# Reviewing an antibody Fv against a DUF1801 domain protein

## The starting pose

The target is a DUF1801 domain-containing protein from Bacteroidota, possibly one domain of a longer chain. The binder is an antibody Fv, a paired heavy-chain and light-chain variable domain. Every structure and every binding outcome described here was computed; none was measured at the bench.

Target sequence: MKAIDEFYHRQPEPQRAYFLFLREFILGIDPLINESLKYGMPFFSVNGKMFCYLWFHKKYRLPYFGIVEGTLVCDDDFIAEKRARMKILLIESYDDLPLGKIQTTITALLPHYI

Starting design: VH: QVKLVESGGGVVQPGRSLRLSCEASGFTFSEYGMHWVRQAPGKGLEWVAVIRPVGNLTYYADSVKGRFTISRDNSKNTVFMQMDSLRAEDTAVYYCHRVDSRFRRRNSYWGQGTLVTVSS VL: DIQMTQSPSTLSASVGDRVTITCRASQSVYNRLAWYQQKAGKAPKLLIYKISNLQSGVPSRFSGSGSETDFTLTISSLQPDDVATYYCQQSYGETKTFGQGTKVEIK

Predicted complex (target, then binder):
């Protein structure tokens, strides 16, 4: 079992289910997207450049979708908090699965990396 | 417009079963968790159960755990609640509920409710 | 389940009075605290989410405060339209729980 597969498998519920679903969704947007485990977090890359990642907000106990180059995102639902470069879309509850927004964002980002 | 319509309530004896349905429209049903909330006559609101949009994750209030089962059929935009081993204290109006918990906004949508009466 | 304890159960005040309702959680719910208003015969209406954010269309006389386990809903100047039962709800845990409710009446 690859290290990244093991990362997903060991996450507690409900984080595990959400991370596995979002993993498959993001990889399915474009065949050029690759995944890797960096800094203990799942990152997604195109042409060797990491552009987004998935992680968990410890304070709110909710998953988030992170953008490495936050200045490329014009949607103000993405927030920096204390991050200098990155922005995140917090999944505000486990009752909310903003797939359309994630897909639109990734589709808009990819030309900057191809 | 978001619309939630409950059905399946009625009068039953203790120990019997009922199945509630809630038909949803006006939103992408598969992206949202669906909840049941009940209110006994003259009493407050009690959250009962949720089925989340991912992985068929379900959670229940302690008062119904083991007796009630929430499920969904995304092809029919419908959430269900199978209620087994009903007790007098389960008598209530049962509401179907969706909440939008987005970062910058929140919406709360409720159905009209369906009455379940459990009496001998 | 996380228990939510509201106080008082019933509150009677005059038009224009400042009204305060408290809600205490059995463990920290961080900022996952909402307030609902329910008028007789109607479905509940969301007033406040994340402790202090007013829902669109809610009058500014409503405010929320608190943190972690102790929360307060305040009506700065009670109006006749505010006669209702008020509920706090936590949405932090796997289960969601409501407080017992506070019925607000005009003297």
């Amino acid at each position: 079992m690859k290290a990244i597969d093991e990362f997903y498998h060991r996450q507690p519920e409900p984080q595990r289910a959400y991370f596995l679903f979002l993993r498959e969704f993001i990889l399915g947007i474009d065949p050029l997207i690759n995944e890797s485990l960096k800094y203990g977090m799942p990152f997604f890359s195109v042409n060797g450049k990491m552009f987004c990642y998935l992680w968990f907000h410890k304070k709110y106990r909710l998953p988030y979708f992170g953008i490495v180059e936050g200045t490329l995102v014009c949607d103000d639902d993405f927030i920096a908090e204390k991050r200098a470069r990155m922005k995140i879309l917090l999944i505000e509850s486990y009752d909310d699965l903003p797939l359309g927004k994630i897909q639109t964002t990734i589709t808009a980002l990819l030309p900057h990396y191809i | 417009q978001v619309k939630l319509v409950e059905s399946g309530g009625g009068v039953v004896q203790p120990g019997r079963s009922l199945r509630l349905s809630c038909e949803a429209s006006g939103f992408t049903f598969s992206e949202y968790g669906m909840h049941w909330v009940r209110q006994a006559p003259g009493k407050g609101l009690e959250w009962v159960a949720v089925i989340r949009p991912v992985g068929n994750l379900t959670y229940y209030a302690d008062s119904v755990k083991g007796r009630f089962t929430i499920s969904r059929d995304n092809s029919k935009n419908t959430v269900f609640m199978q209620m087994d081993s009903l007790r007098a204290e389960d008598t209530a109006v049962y509401y179907c509920h969706r909440v939008d918990s987005r970062f910058r906004r929140r919406n709360s949508y409720w159905g009209q409710g369906t009455l379940v009466t459990v009496s001998s | 389940d996380i228990q939510m304890t509201q106080s008082p159960s019933t509150l009677s005040a005059s038009v224009g009075d400042r009204v305060t309702i408290t809600c205490r959680a059995s463990q920290s719910v961080y900022n996952r605290l909402a307030w609902y208003q329910q008028k007789a015969g109607k479905a509940p209406k969301l007033l406040i989410y994340k402790i202090s954010n007013l829902q669109s269309g809610v009058p500014s006389r409503f405010s929320g405060s608190g943190s972690e386990t102790d929360f307060t809903l305040t009506i700065s100047s009670l109006q006749p339209d505010d006669v209702a039962t008020y509920y706090c709800q936590q949405s932090y845990g796997e289960t969601k729980t409501f407080g017992q409710g506070t019925k607000v009446e005009i003297k």

Residues are numbered sequentially along each chain as shown, not by an antibody scheme.

In the starting model, the heavy chain covered most of the site. Its V54 and L57 lay against a greasy helix face on the target, formed by P14, A17, Y18 and F21. Heavy-chain G33 and H35 hydrogen-bonded to target D95, and R102 formed a salt bridge with D96. Heavy-chain F103 and R104 reached towards I79 and D76. The light chain held the other edge: R32 and K50 paired with target E92, N31 rested on Y60, and Y92 met R61. The site therefore combined a hydrophobic helix with a strongly acidic loop running from E92 to D96.

## The helix face and Y94

The first step joined heavy-chain R52L + light-chain E94A. The binder carrying both was predicted to be a far stronger hit than the starting design, and it became the parent. Heavy-chain L52 still packed on target Y94, as R52 had, while light-chain A94 only grazed that tyrosine. Nearby, L57 added contact with E13, and R102 gained hydrogen bonds to D96 and L97, though S101 lost E92 and light-chain Y92 lost R61. One plausible factor is that E94A removed a negative charge beside an acidic loop, but the two substitutions were not separated.

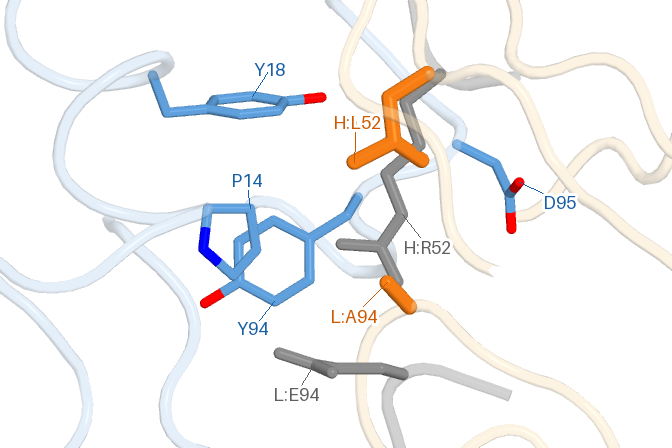
Heavy-chain R52L and light-chain E94A near target P14, Y18, Y94 and D95, with the old side chains in gray, the new ones in orange and the target's residues in blue. The close-ups each come from a single predicted structure, whose polar contacts are dashed; the text follows the consensus of the predictions, so the two can differ.

The second step tried heavy-chain V54M + light-chain K96Y. Against the target, the pair was predicted to make a worse binder, so the parent stayed. Heavy-chain M54 kept its contacts with A17, Y18 and F21 but exchanged L97 for Y94. Light-chain K96 had formed a salt bridge with D95; Y96 made only light contact with S93, Y94 and D95. Giving up a charge pair for such slight contact may have been costly, although M54 could also have contributed.

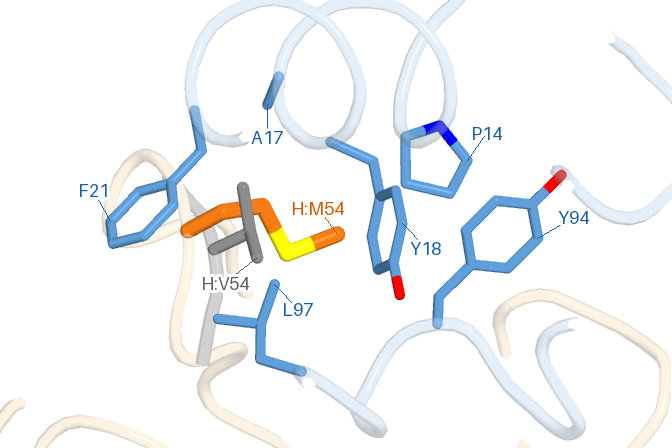
Heavy-chain V54M beside target P14, A17, Y18, F21, Y94 and L97.

## The acidic loop and the D77 side

The third step combined heavy-chain Y32N + R104F. My guess, going by the predictions, is that this pair leaves binding about unchanged; the parent was kept. Both Y32 and N32 only skimmed D95 and D96. F104 settled against I79 and E92, where R104 had merely brushed I79, but R102 lost its hydrogen bonds to D96 and L97. The new hydrophobic contact may have offset those losses.

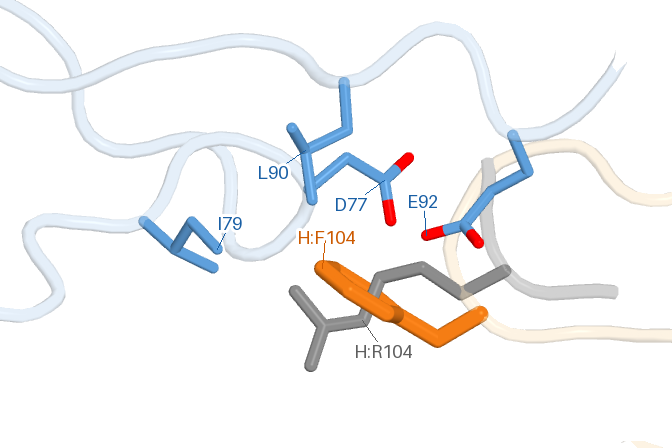
Heavy-chain R104F near target D77, I79, L90 and E92.

The fourth step placed heavy-chain V54T + F103L on the same parent. The binder with both was predicted to be a far weaker hit, and neither was carried forward. In the parent, V54 lay on A17, Y18, F21 and L97, while F103 packed on D77, L89, P98 and K101. The model gave no trustworthy placement for the variant, so its contacts could not be compared. Threonine's added polarity may suit the greasy helix poorly, but the loss of the ring at 103 is an equally open explanation.

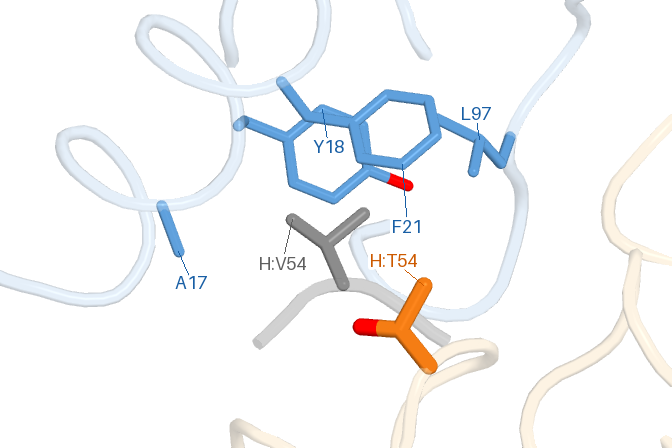
Heavy-chain V54T laid onto the earlier design's pose, with target A17, Y18, F21 and L97.

The fifth step paired heavy-chain Y32W + F103Y. Against the target, this was predicted to make a better binder, and it became the new parent. W32 packed on D96, which Y32 had only skimmed. Y103 retained D77, L89 and K101 but let go of P98. D100 no longer sat close to the like-charged D96, while the backbones of S101 and R102 lost their hydrogen bonds to D96. A likely help was that tyrosine kept an aromatic ring at 103 and added a polar group near charged D77 and K101.

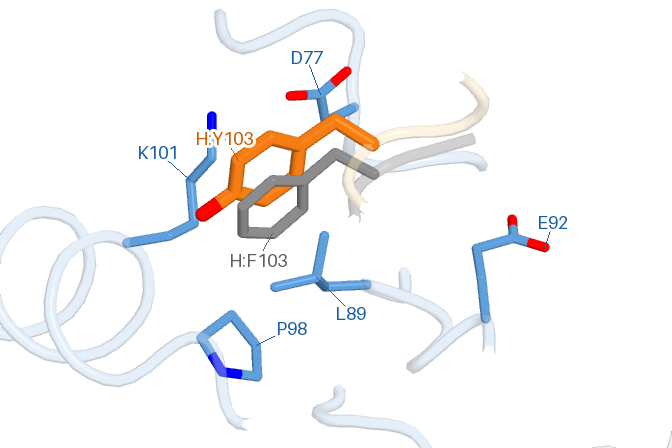
Heavy-chain F103Y near target D77, L89, E92, P98 and K101.

The sixth step tested heavy-chain W32Y + G55N. My guess from the modelled result is that binding stays about the same, and the parent was retained. Y32 still packed on D96, and N55 found A17, where G55 had made no lasting contact. S101 gained hydrogen bonds to S93 and D96. Against that, E31 lost its backbone pairing with L97, H35 and P53 each lost some packing, and D100 again sat near D96. These gains and losses may simply have balanced.

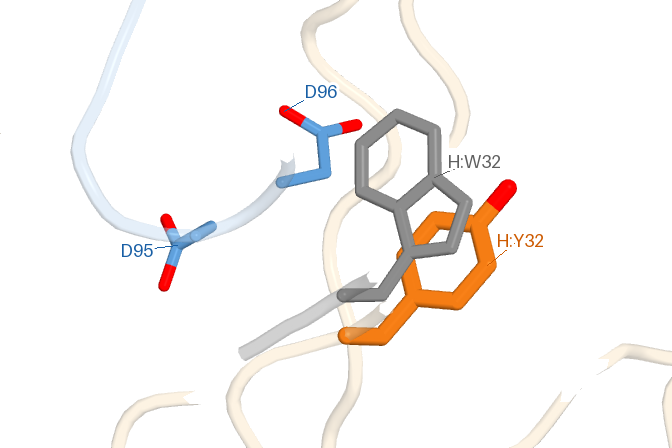
Heavy-chain W32Y near target D95 and D96.

The seventh step brought together heavy-chain Y103H + light-chain K96W. The binder with this pair was predicted to be a stronger hit than the parent and replaced it. H103 packed on D77 and hydrogen-bonded to it, giving up L89 and K101. Light-chain W96 packed on D95 in place of the lysine's salt bridge. Histidine's mix of aromatic ring and hydrogen-bonding ability plausibly suited acidic D77, though the gain cannot be assigned to either chain alone.

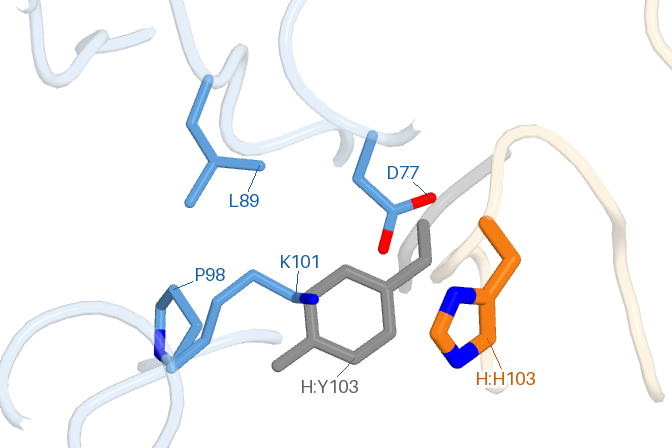
Heavy-chain Y103H near target D77, L89, P98 and K101.

## The light-chain edge at K59 and Y60

The eighth step introduced heavy-chain H103Q + light-chain Y92N. Against the target, the pair was predicted to make a worse binder, and the parent stood. Q103 scarcely met D77, losing the histidine's packing and hydrogen bond. On the light chain, Y92 had packed on Y60 and hydrogen-bonded to the backbone of K59; N92 kept only a faint touch on Y60. Both substitutions removed an aromatic ring, which may explain the thinner contact.

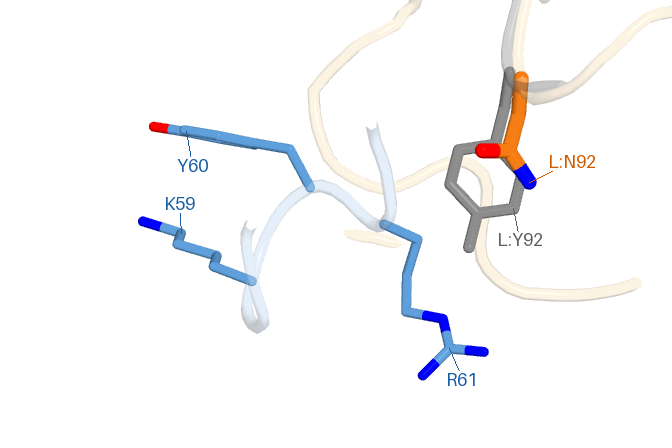
Light-chain Y92N near target K59, Y60 and R61.

The ninth step used heavy-chain D100S + light-chain N31E. My guess, based on the computed outcome, is that this weakens binding; the parent did not change. Position 100 had no lasting target contact before or after. Light-chain E31 kept N31's packing on Y60 and added a hydrogen bond, and heavy-chain R105 formed a salt bridge with D77. However, heavy-chain E31, W32 and R102 lost packing on L97, D95 and D96 respectively. The contacts at the substituted positions do not explain the result.

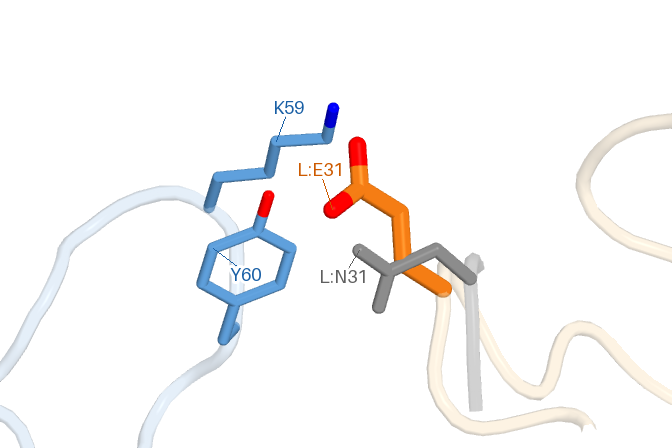
Light-chain N31E near target K59 and Y60.

The tenth step made heavy-chain P53S + light-chain Y30L. The binder with both was predicted to be a far weaker hit than the parent, which was kept. P53 had packed on D95 and L97, whereas S53 hardly reached them. Light-chain L30 held on to Y60 but lost K59, and neighboring N31 and Y92 came away from Y60. Serine's smaller, more polar side chain may have covered D95 and L97 less well, but the light-chain losses could matter as much.

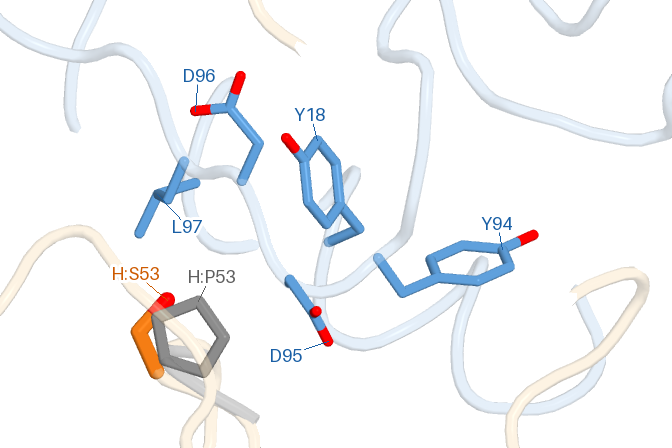
Heavy-chain P53S near target Y18, Y94, D95, D96 and L97.

## The helix face and the D96 salt bridge

The eleventh step joined heavy-chain V54T + light-chain G93L. Against the target, this was predicted to make a far worse binder, so the parent remained. V54 had packed on A17, Y18 and F21, and light-chain G93 had only brushed Y94. Again the model offered no reliable placement to compare. Threonine's polarity against a greasy helix is a reasonable suspect, since V54T was common to this step and the fourth, but it was never tried alone.

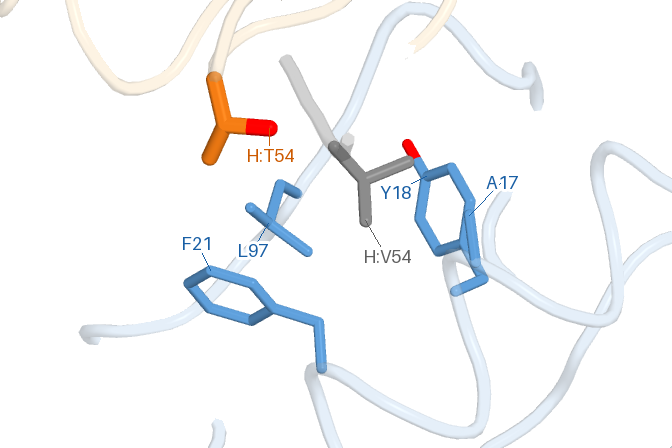
Heavy-chain V54T laid onto the earlier design's pose, with target A17, Y18, F21 and L97.

The twelfth step changed heavy-chain H35K + R102N. My guess from the prediction is that the pair weakens binding greatly; the parent was kept. K35 formed a salt bridge with D95, replacing the hydrogen bond and packing of H35. R102 had packed on D96 and P98 and paired with D96's charge, but N102 made no steady contact. E31 and W32 also lost contacts with L97, G100 and D95. Asparagine has no positive charge to offer D96, a probable part of the cost.

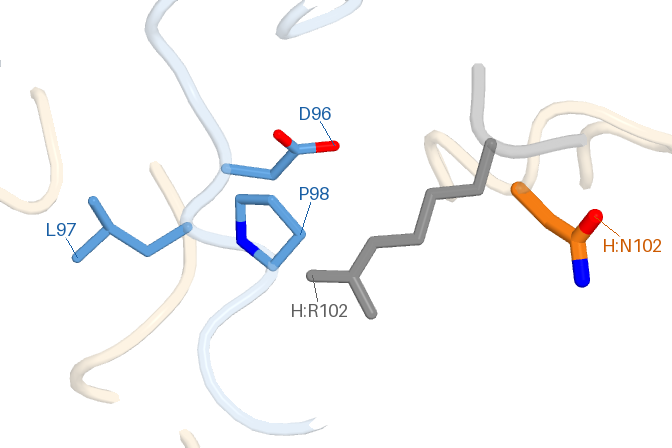
Heavy-chain R102N near target D96, L97 and P98.

The thirteenth step combined heavy-chain R102H + light-chain W96K. The binder with this pair was predicted to be a far weaker hit, leaving the parent in place. H102 still packed on D96 and hydrogen-bonded to it, but the salt bridge and the contact with P98 were gone. Light-chain K96 formed a salt bridge with D95 where W96 had packed. E31 and W32 lost the same contacts as in the previous step. Histidine, usually mostly neutral, may be a poor substitute for arginine's full charge here.

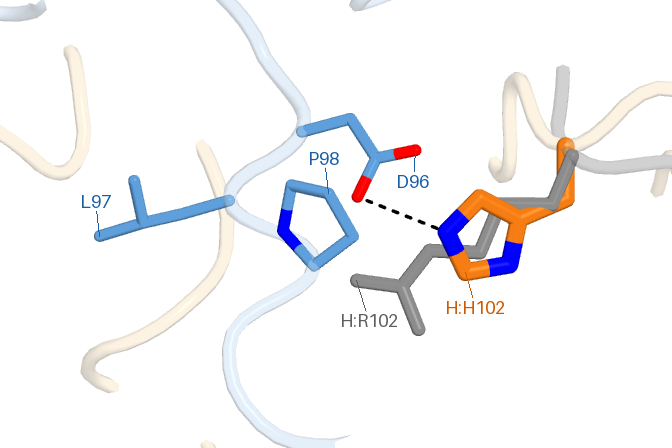
Heavy-chain R102H near target D96, L97 and P98.

## The helix face and the light-chain flank

The fourteenth step tried heavy-chain V54A + light-chain Y92L. Against the target, the pair was predicted to make a worse binder, and the parent held. A54 kept Y18 but lost A17 and F21. L92 only grazed Y60 and lost the hydrogen bond to K59's backbone. Heavy-chain Y59 gained P14, while heavy-chain W32 lost D95 and light-chain N31 lost Y60. Alanine's small side chain probably left part of the helix face uncovered.

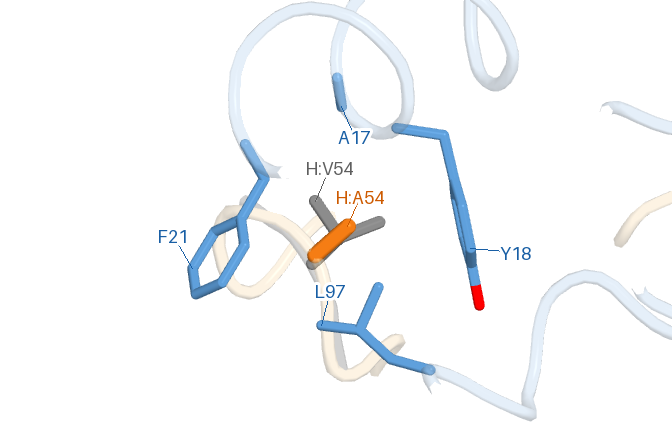
Heavy-chain V54A near target A17, Y18, F21 and L97.

The fifteenth step placed heavy-chain S101I + light-chain N31W. My guess, following the model, is that this weakens binding by a large margin, and the parent was not replaced. I101 moved from E92 to S93 and D96, and light-chain W31 packed on L62 as well as Y60. Yet light-chain R32 lost its salt bridge with E92, and heavy-chain E31 and W32 lost contacts with G100 and D95. The missing charge pair may have outweighed the added hydrophobic contact.

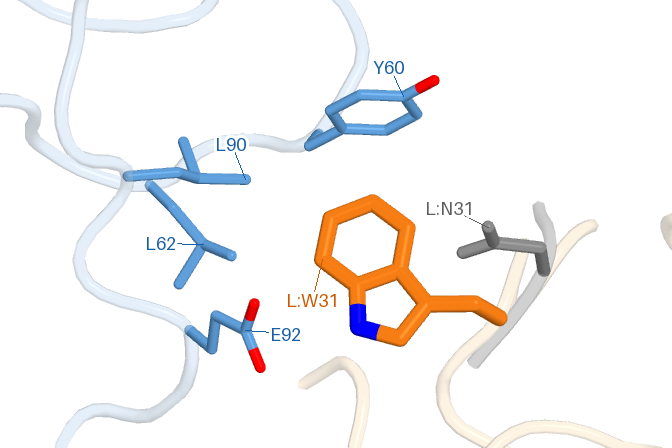
Light-chain N31W near target Y60, L62, L90 and E92.

## The finished design

The best design was the parent set at the seventh step. It carried heavy-chain Y32W + R52L + F103H and light-chain E94A + K96W, and was predicted to bind far better than the start.

Final design: VH: QVKLVESGGGVVQPGRSLRLSCEASGFTFSEWGMHWVRQAPGKGLEWVAVILPVGNLTYYADSVKGRFTISRDNSKNTVFMQMDSLRAEDTAVYYCHRVDSRHRRRNSYWGQGTLVTVSS VL: DIQMTQSPSTLSASVGDRVTITCRASQSVYNRLAWYQQKAGKAPKLLIYKISNLQSGVPSRFSGSGSETDFTLTISSLQPDDVATYYCQQSYGATWTFGQGTKVEIK

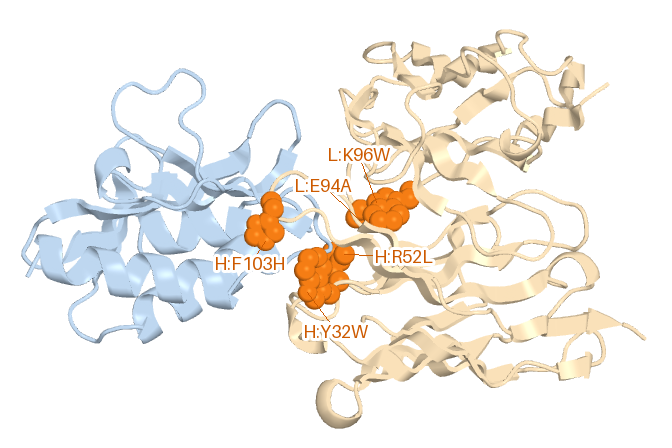
The whole final complex, with the target in pale blue, the binder in pale orange and the side chains that differ from the start as orange spheres.

## What this target wants from a binder

The predictions favored a compact hydrophobic side chain at heavy-chain 54, facing A17, Y18 and F21. Valine outlasted methionine, alanine and threonine, though each came with a second substitution. L57 extended this greasy contact, and P53 appeared worth keeping beside D95 and L97.

Around the acidic loop, they favored arginine at heavy-chain 102, opposite D96; asparagine and histidine both accompanied large predicted losses. H35 was best left alone, since a new salt bridge from K35 did not rescue its step. At heavy-chain 103, facing D77, an aromatic ring with polar character looked best: histidine followed tyrosine, which followed phenylalanine, while leucine and glutamine fared worse in their pairs. Heavy-chain 32 was less decisive, with tryptophan and tyrosine in near-equal designs.

On the light chain, the predictions favored Y92 and N31 against the K59–Y60 edge, R32 paired with E92, and tryptophan at 96 against D95. What to avoid is polarity facing the helix, loss of the positive charge opposite D96, and extra bulk or charge that gains one contact while loosening its neighbors. Because substitutions were always tried in pairs, these remain preferences to test singly, not settled rules.